# Designing a minibinder against pseudoazurin

How can a small helical protein grip a surface made mostly of loops, where flexible, positively charged side chains lie beside exposed nonpolar ones? That is the problem posed by this site on pseudoazurin, a bacterial copper protein that carries electrons. Nonpolar groups gain from being covered, whereas charged groups need partners to replace any water they lose.

Target sequence: MLIRKLVLGLTTLFMATAGLAETFEIQMLNKGENGRMVFEPAYLAVAPGDTVTFVPASKGHNAETIKGMIPDDAKKFKSKIGKTFSVTLTAEGLYGVKCTPHYAMGMVALIQVGAATNLSQVSAVKQRGKSKSRFEPLFAQVK

Starting binder: SKKLFKEFNELLDEIEKYFGDKLKKPLNKLRKVLKLIEKGKISADEAEDRVADIAGDIYIIIFAEKKKKDPLLIRLKRKFDDYEAKLLDYILQ

In silico complex, binder last:
């Protein structure tokens, strides 16, 4: 009685597919659907490693990180006025962004990269002028 | 008020002294629009649009200036932002 033991070596080749990094656009506008001196969209949720491109649909705008409104391990940025600017965001958390000359007029955006790890810190930052009221609906969108 | 227009025009003169010919054309365009706004000879919508567009040209040049630590430049940048905001609030009331 010859019993051949078949040893099934199942080598499961797990191919980790690298997620595709995505690119998102934020327009910088003198007038938009949500008022004057706006980023559109003003709230944007992305994954770590995604790229955000700020597009000067109107001239006279830039994108600058607001002091105290980025993750601790993130790099601040300040783009040139009137130029398209792309940034890849790897650190998780909330990024508060202003247009440098239009901050007091409420030209702000909130970018959520993954989990909102710094929400308490970011929501405590004192805003300038109309930016306080502009941030309120953006914070309401945080997941 | 007449104080806003006087002070803003004085600021534009200071900015022109600092930048010279680089800003002469956009500053002259802004001076013309300020006169129309002061005299009530331009609609609020057109005034707002022209001010924002001309200010954009001015910001491109002012914020490109390499002497970023010059106290006079820092003051002129801040004042221009403040007076643009005051003018736009005046137009919208």
């Amino acid at each position: 009685m010859l019993i051949r033991k078949l040893v099934l070596g199942l080598t499961t080749l797990f191919m980790a597919t690298a997620g595709l990094a995505e690119t998102f656009e934020i327009q910088m506008l003198n007038k938009g659907e949500n008022g004057r001196m706006v980023f559109e969209p003003a709230y944007l949720a992305v994954a770590p490693g995604d790229t955000v491109t700020f597009v000067p649909a109107s001239k006279g705008h830039n994108a600058e990180t607001i002091k105290g409104m980025i993750p601790d391990d993130a790099k601040k940025f300040k783009s040139k006025i009137g130029k398209t600017f792309s940034v890849t965001l790897t650190a998780e958390g909330l990024y508060g962004v202003k247009c440098t000359p239009h901050y007091a007029m409420g030209m702000v955006a909130l970018i959520q990269v993954g989990a909102a790890t710094n929400l308490s810190q970011v929501s405590a930052v004192k805003q300038r002028g109309k930016s306080k009221s502009r941030f309120e609906p953006l914070f309401a969108q945080v997941k | 008020s007449k104080k806003l227009f006087k002070e803003f025009n004085e600021l534009l003169d200071e900015i022109e002294k600092y930048f010279g010919d680089k800003l002469k054309k956009p500053l002259n365009k802004l001076r013309k629009v300020l006169k129309l706004i002061e005299k009530g000879k331009i609609s609020a919508d057109e005034a707002e649009d022209r001010v924002a567009d001309i200010a954009g040209d001015i910001y491109i040049i002012i914020f490109a200036e390499k002497k970023k630590k010059d106290p006079l430049l820092i003051r002129l940048k801040r004042k221009f932002d403040d007076y643009e905001a005051k003018l736009l609030d005046y137009i919208l009331q």

Every structure and every effect on binding described here is computed rather than measured.

The binder faces the target with helices 3 and 4. Each mutant is compared with the parent sequence, meaning the best design so far, and a change is carried forward only where stated.

## Mutant 1: E48Q

Q: Binder Glu48, in helix 3, lies against target Arg36 and forms a salt bridge with it. What happens when it becomes a neutral glutamine?

A: The mutant comes out far ahead in the prediction and becomes the parent sequence. Gln48 still rests on Arg36, now with a hydrogen bond, while binder Tyr59 loses contact with target Ile81. These contacts do not explain so large a gain.

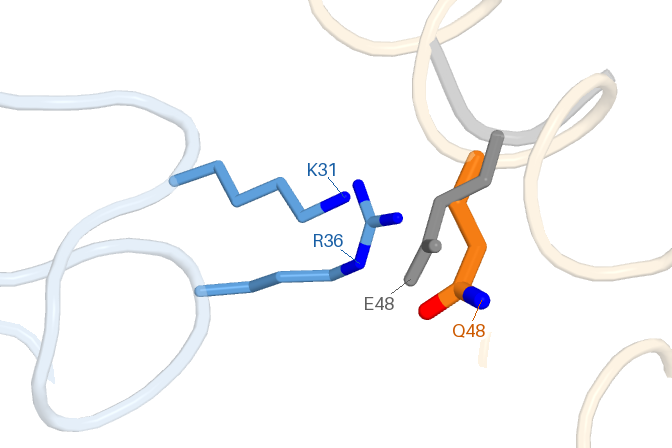
E48Q beside target Lys31 and Arg36, with the old side chain gray, the new one orange and target residues blue. The close-ups each come from a single predicted structure, whose polar contacts are dashed; the text goes by what most predictions agree on, which may be fewer bonds.

## Mutant 2: D53E

Q: Binder Asp53, in helix 3, makes a salt bridge with target Lys59. What does lengthening it to glutamate do?

A: It is expected to reduce affinity sharply. Glu53 only grazes target Asn30 and Lys59, and the salt bridge is gone. The charge is the same, so the extra methylene probably carries the side chain out of position to engage the lysine.

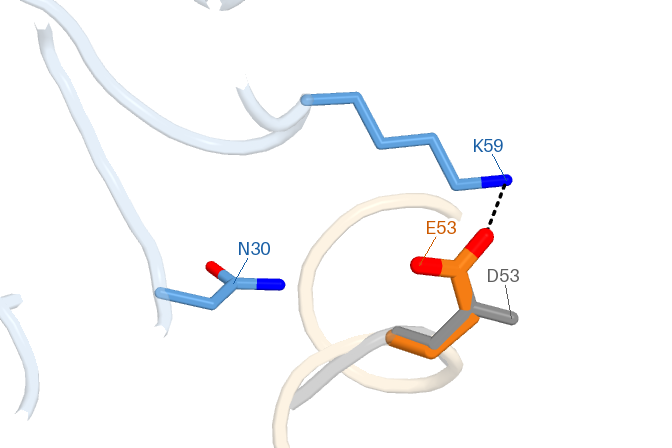
D53E with target Asn30 and Lys59.

## Mutant 3: F63Y

Q: Binder Phe63, in helix 3, covers target Ile81, Thr100 and Pro101. How does tyrosine compare?

A: The change is predicted to be helpful and joins the parent sequence. Tyr63 covers the same loop residues, and binder Asp89 gains a salt bridge to target Lys130. The ring preserves the packing, while the hydroxyl may suit a partly exposed edge or subtly shift how the binder sits.

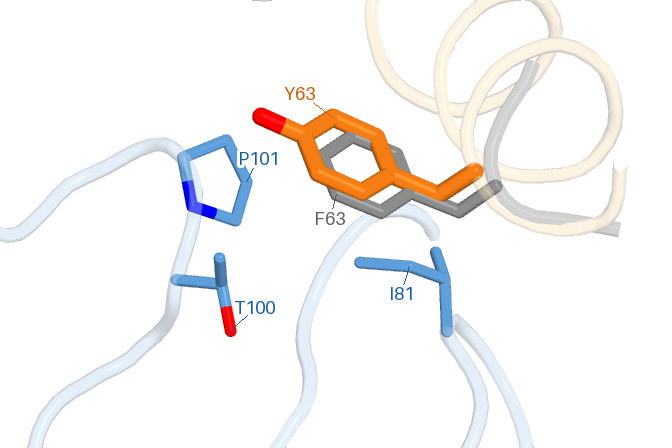
F63Y with target Ile81, Thr100 and Pro101.

## Mutant 4: E84F

Q: Binder Glu84, in helix 4, hydrogen-bonds to target His102. What if phenylalanine takes its place?

A: This is predicted to be very harmful, and the binder can no longer be placed reliably on the target. Phenylalanine has no polar group to offer the histidine, and its rigid ring may also crowd the site.

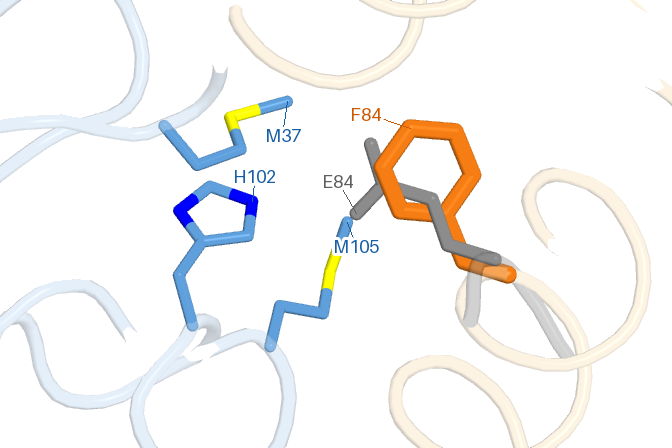
E84F laid onto the earlier design's pose, with target Met37, His102 and Met105.

## Mutant 5: L88V

Q: Binder Leu88, in helix 4, leans on target Met105, itself in a helix. How does the smaller valine fare?

A: It comes out far behind in the prediction, leaving the bound arrangement uncertain. Valine may be too short to reach the methionine, and its branching next to the backbone is generally less favorable in a helix.

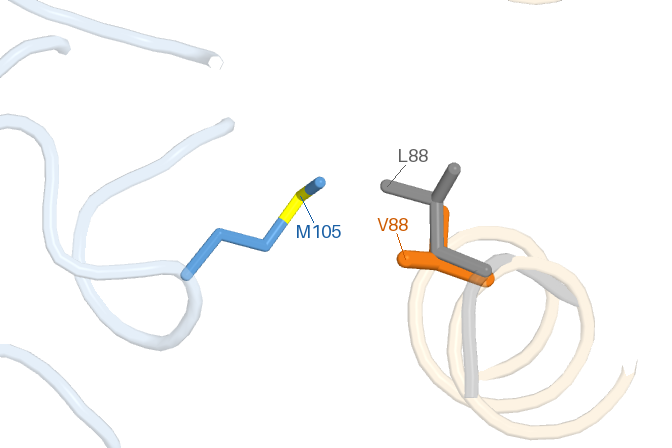
L88V overlaid on the earlier design's pose, with target Met105.

## Mutant 6: Y63V

Q: Binder Tyr63 lies across target Ile81, Thr100 and Pro101. What follows from exchanging its ring for valine?

A: Affinity is expected to fall steeply, and no trustworthy pose emerges. Both phenylalanine and tyrosine span this patch, which suggests that it needs a broad side chain with more reach than valine has.

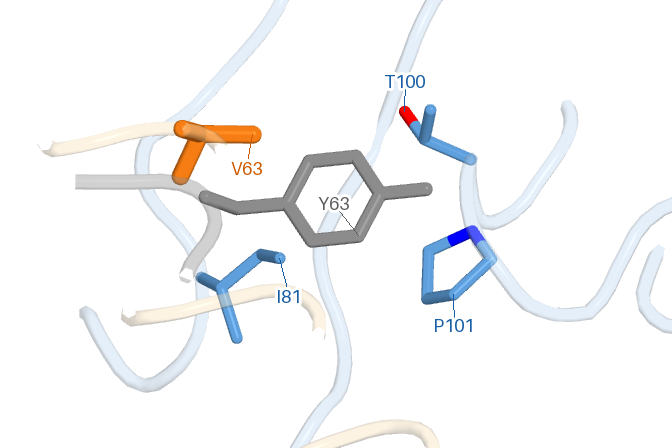
Y63V with target Ile81, Thr100 and Pro101.

## Mutant 7: Y59N

Q: Binder Tyr59, in helix 3, sits against target Pro101 and His102. What is the effect of asparagine here?

A: The prediction puts this mutant far behind the parent sequence, without settling on how it binds. A short, polar amide is probably a poor cover for the nonpolar ring of the proline.

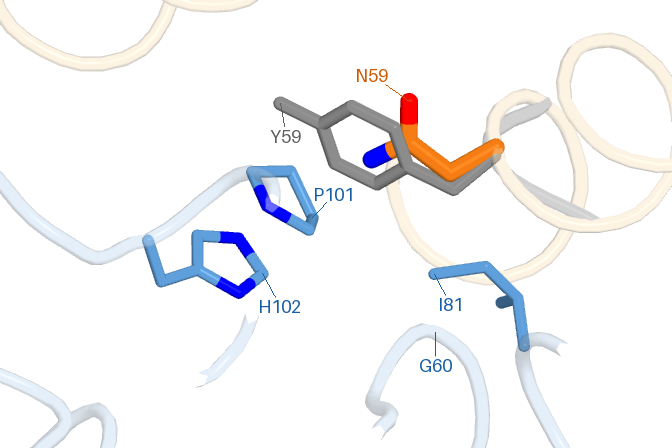
Y59N laid onto the earlier design's pose, with target Gly60, Ile81, Pro101 and His102.

## Mutant 8: E84H

Q: Binder Glu84 has its hydrogen bond to target His102. How does histidine, another polar residue, do in its place?

A: The change is expected to reduce affinity greatly. Binder His84 touches target Met105 but makes no hydrogen bond to His102. Taken with E84F, this suggests that the flexible carboxylate offers a charge and geometry that neither ring reproduces.

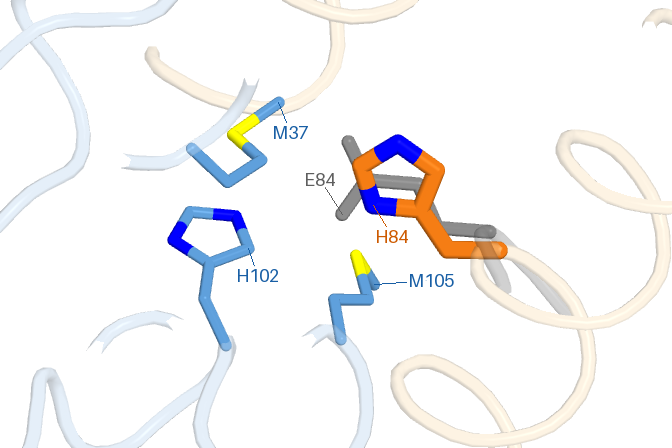
E84H with target Met37, His102 and Met105.

## Mutant 9: D82R

Q: Binder Asp82, in helix 4, forms a salt bridge with target Arg128. What does reversing its charge do?

A: The reversal is predicted to be harmless but brings no gain, so the parent sequence stays. Arg82 has no lasting contact with the target. The original pair probably contributes little, as is common where water competes for both charges.

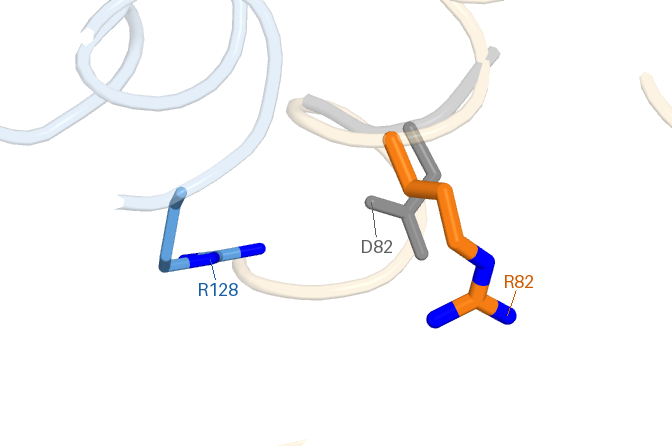
D82R with target Arg128.

## Mutant 10: Y59I

Q: Binder Tyr59 presents an aromatic ring to target Pro101 and His102. How does the aliphatic isoleucine compare?

A: The two come out about level in the prediction, and tyrosine stays. Ile59 keeps contact with Pro101 and trades His102 for target Gly60 and Ile81. A substantial nonpolar side chain seems to be enough here, even without a ring.

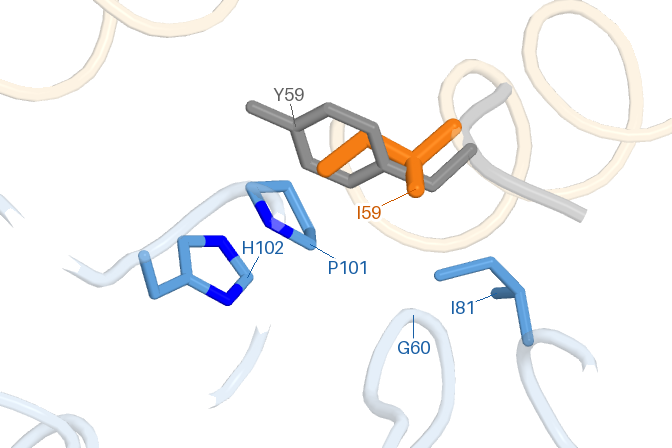
Y59I with target Gly60, Ile81, Pro101 and His102.

## Mutant 11: D81S

Q: Binder Asp81, in helix 4, rests against target Pro101. What happens with serine?

A: Serine is expected to enhance affinity, and the parent sequence now carries E48Q/F63Y/D81S. Ser81 still touches Pro101 and adds a hydrogen bond to its backbone. The likely reason is that a hydroxyl can donate to the proline's carbonyl oxygen, which a charged aspartate cannot do.

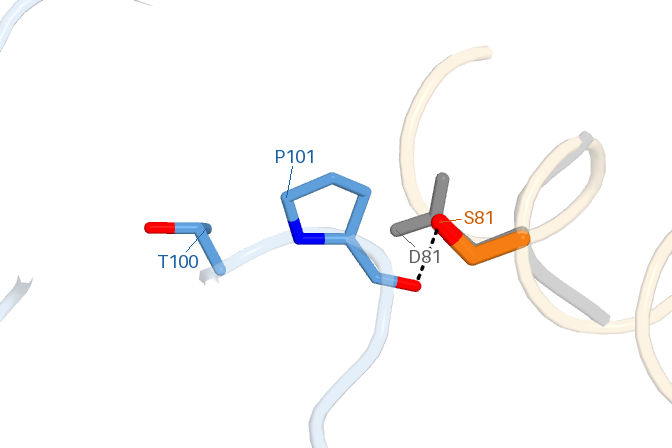
D81S with target Thr100 and Pro101.

## Mutant 12: D53Y

Q: Binder Asp53 pairs its charge with target Lys59. What if it becomes a large, neutral tyrosine?

A: Predicted affinity hardly moves, and aspartate is retained. Tyr53 lies along Lys59 and hydrogen-bonds to it, which may make up for the lost salt bridge. Alongside D53E, this suggests that engaging the lysine matters more than simply carrying a negative charge.

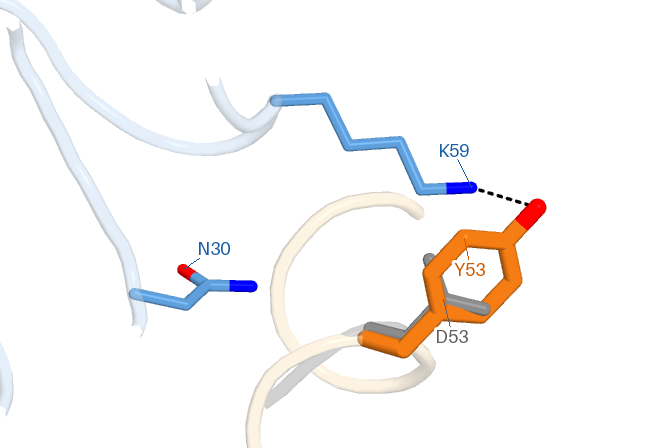
D53Y with target Asn30 and Lys59.

## Mutant 13: K32D

Q: Binder Lys32, in helix 2, has no persistent contact with the target. Does switching it to aspartate matter?

A: The switch is predicted to be harmless, with no benefit to carry forward. Asp32 also stays clear of the target, which probably explains why its charge makes so little difference.

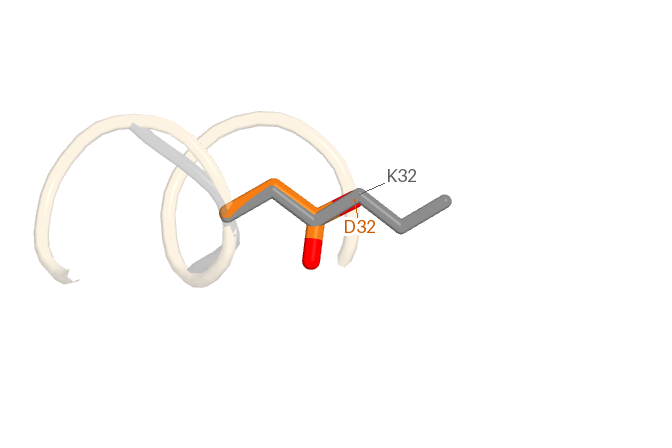
K32D, with no target residue near enough to be drawn.

## Mutant 14: D45L

Q: Binder Asp45, in helix 3, makes a salt bridge with target Arg36. How does nonpolar leucine fare?

A: It roughly ties with the parent sequence in the prediction and is not adopted. Leu45 merely brushes target Lys31 and Arg36. The bridge may be dispensable because binder Gln48 and Asp49 also engage that arginine in the parent sequence.

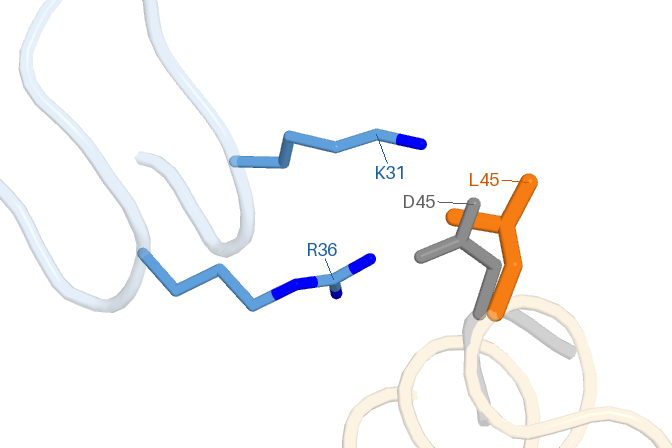
D45L with target Lys31 and Arg36.

## Mutant 15: Q48M

Q: Binder Gln48 lies along target Arg36 and hydrogen-bonds to it. What does methionine do here?

A: Affinity is expected to stay about the same, so glutamine remains. Met48 keeps the packing without the hydrogen bond, suggesting that a side chain of similar length resting on the arginine is sufficient in this background.

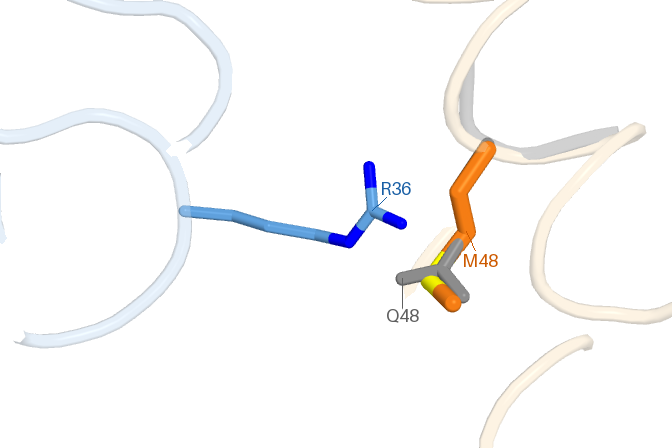
Q48M with target Arg36.

## Mutant 16: Y59G

Q: Binder Tyr59 contacts target Pro101 and His102. What happens with glycine, which has no side chain?

A: The change is predicted to be very harmful. Gly59 makes only glancing contact with target Ile81. Removing the side chain probably leaves the nonpolar patch uncovered, and glycine's flexibility may also loosen helix 3.

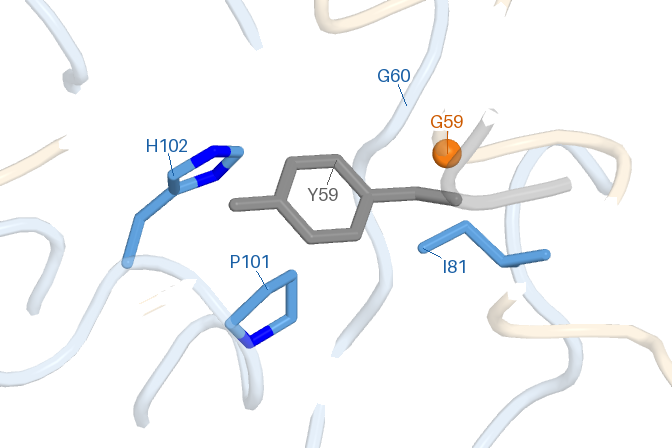
Y59G with target Gly60, Ile81, Pro101 and His102.

## Mutant 17: Q48E

Q: Binder Gln48 meets target Arg36 through packing and a hydrogen bond. What does restoring glutamate do, with F63Y/D81S in place?

A: The mutant comes out about even in the prediction, and Gln48 is kept. Glu48 lies against target Lys31 and Arg36 and forms salt bridges with both, while binder Leu92 gains contact with Arg36. Binder Asp45 and Asp49 lose their bridges to Arg36, and binder Ile60 parts from target Lys59. These gains and losses may cancel. The contrast with E48Q suggests that the effect of this position depends on the rest of the binder.

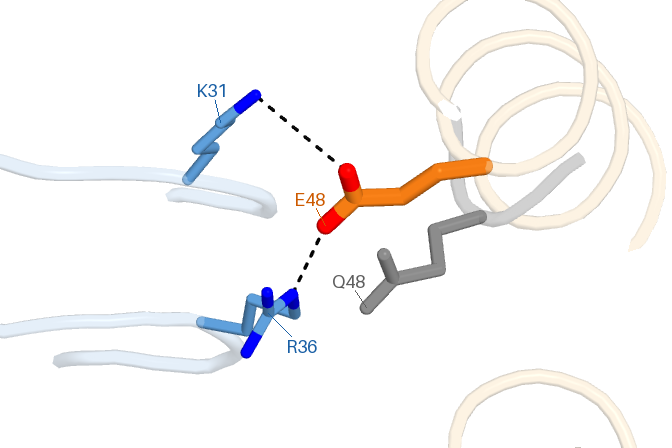
Q48E with target Lys31 and Arg36.

## Mutant 18: D89I

Q: Binder Asp89, in helix 4, forms a salt bridge with target Lys130. What is the effect of isoleucine?

A: It is predicted to be neutral and is not carried forward. Ile89 makes no stable contact with the target. The bridge therefore seems to add little, and is unlikely to be the main reason for the gain from F63Y.

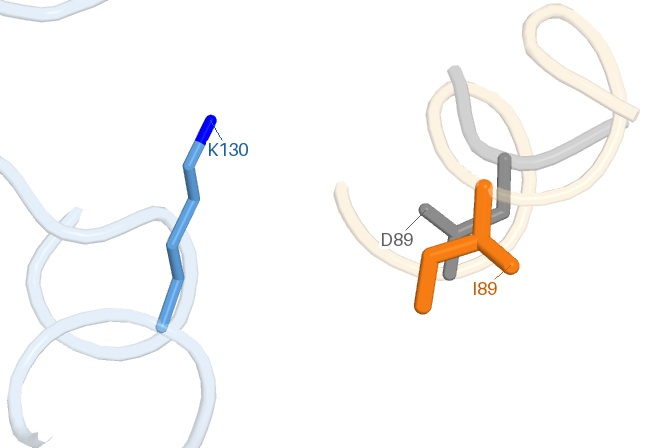
D89I with target Lys130.

## Mutant 19: Y59W

Q: Binder Tyr59 touches both Pro101 and His102 of the target. How does the larger tryptophan compare?

A: Tryptophan comes out behind in the prediction, though by less than asparagine or glycine. Trp59 keeps the Pro101 contact but loses His102. Its double ring may be too bulky to settle against the neighboring residues as tyrosine or isoleucine does.

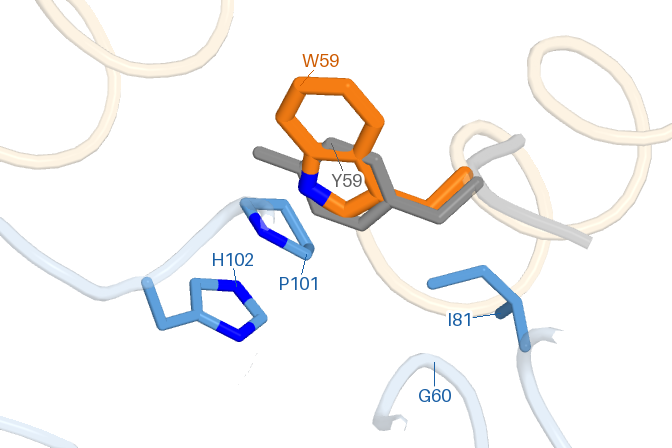
Y59W with target Gly60, Ile81, Pro101 and His102.

## The design with E48Q/F63Y/D81S

The best design overall carries E48Q/F63Y/D81S. It comes out far ahead of the starting binder in the prediction, and its interface is modelled with confidence.

Final sequence: SKKLFKEFNELLDEIEKYFGDKLKKPLNKLRKVLKLIEKGKISADEAQDRVADIAGDIYIIIYAEKKKKDPLLIRLKRKFSDYEAKLLDYILQ

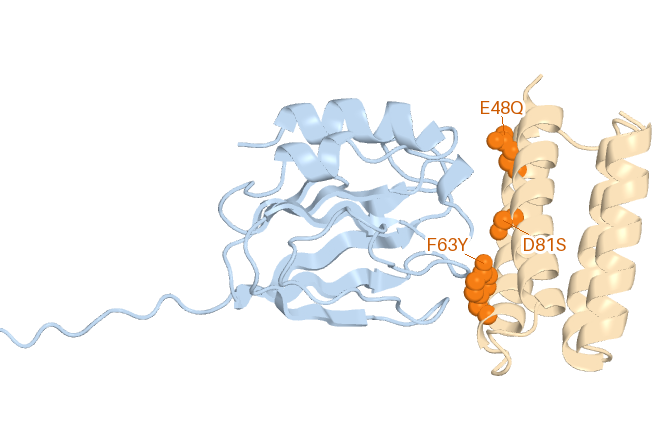
The whole final complex, with the target pale blue, the binder pale orange and side chains that differ from the start as orange spheres.

## What this target wants from a binder

The predictions favor well-fitted nonpolar cover over target Ile81, Pro101 and Met105. On the binder, that means an aromatic ring at position 63, preferably tyrosine, together with tyrosine or isoleucine at 59 and leucine at 88. They also favor precise hydrogen bonds beside this patch, from glutamate at 84 to target His102 and from serine at 81 to the backbone of target Pro101.

Among the charged contacts, binder position 53 does best with a side chain that engages target Lys59, as aspartate and tyrosine do. Glutamine at 48 suits target Arg36, although methionine and glutamate do about as well once F63Y/D81S is present. The salt bridges from binder Asp45, Asp82 and Asp89 can each be given up singly at little predicted cost.

The predictions argue against valine at binder positions 63 or 88, glycine, asparagine or tryptophan at 59, phenylalanine or histidine at 84, and glutamate at 53. Even a change that conserves charge or nonpolar character can be costly when it alters a side chain's reach.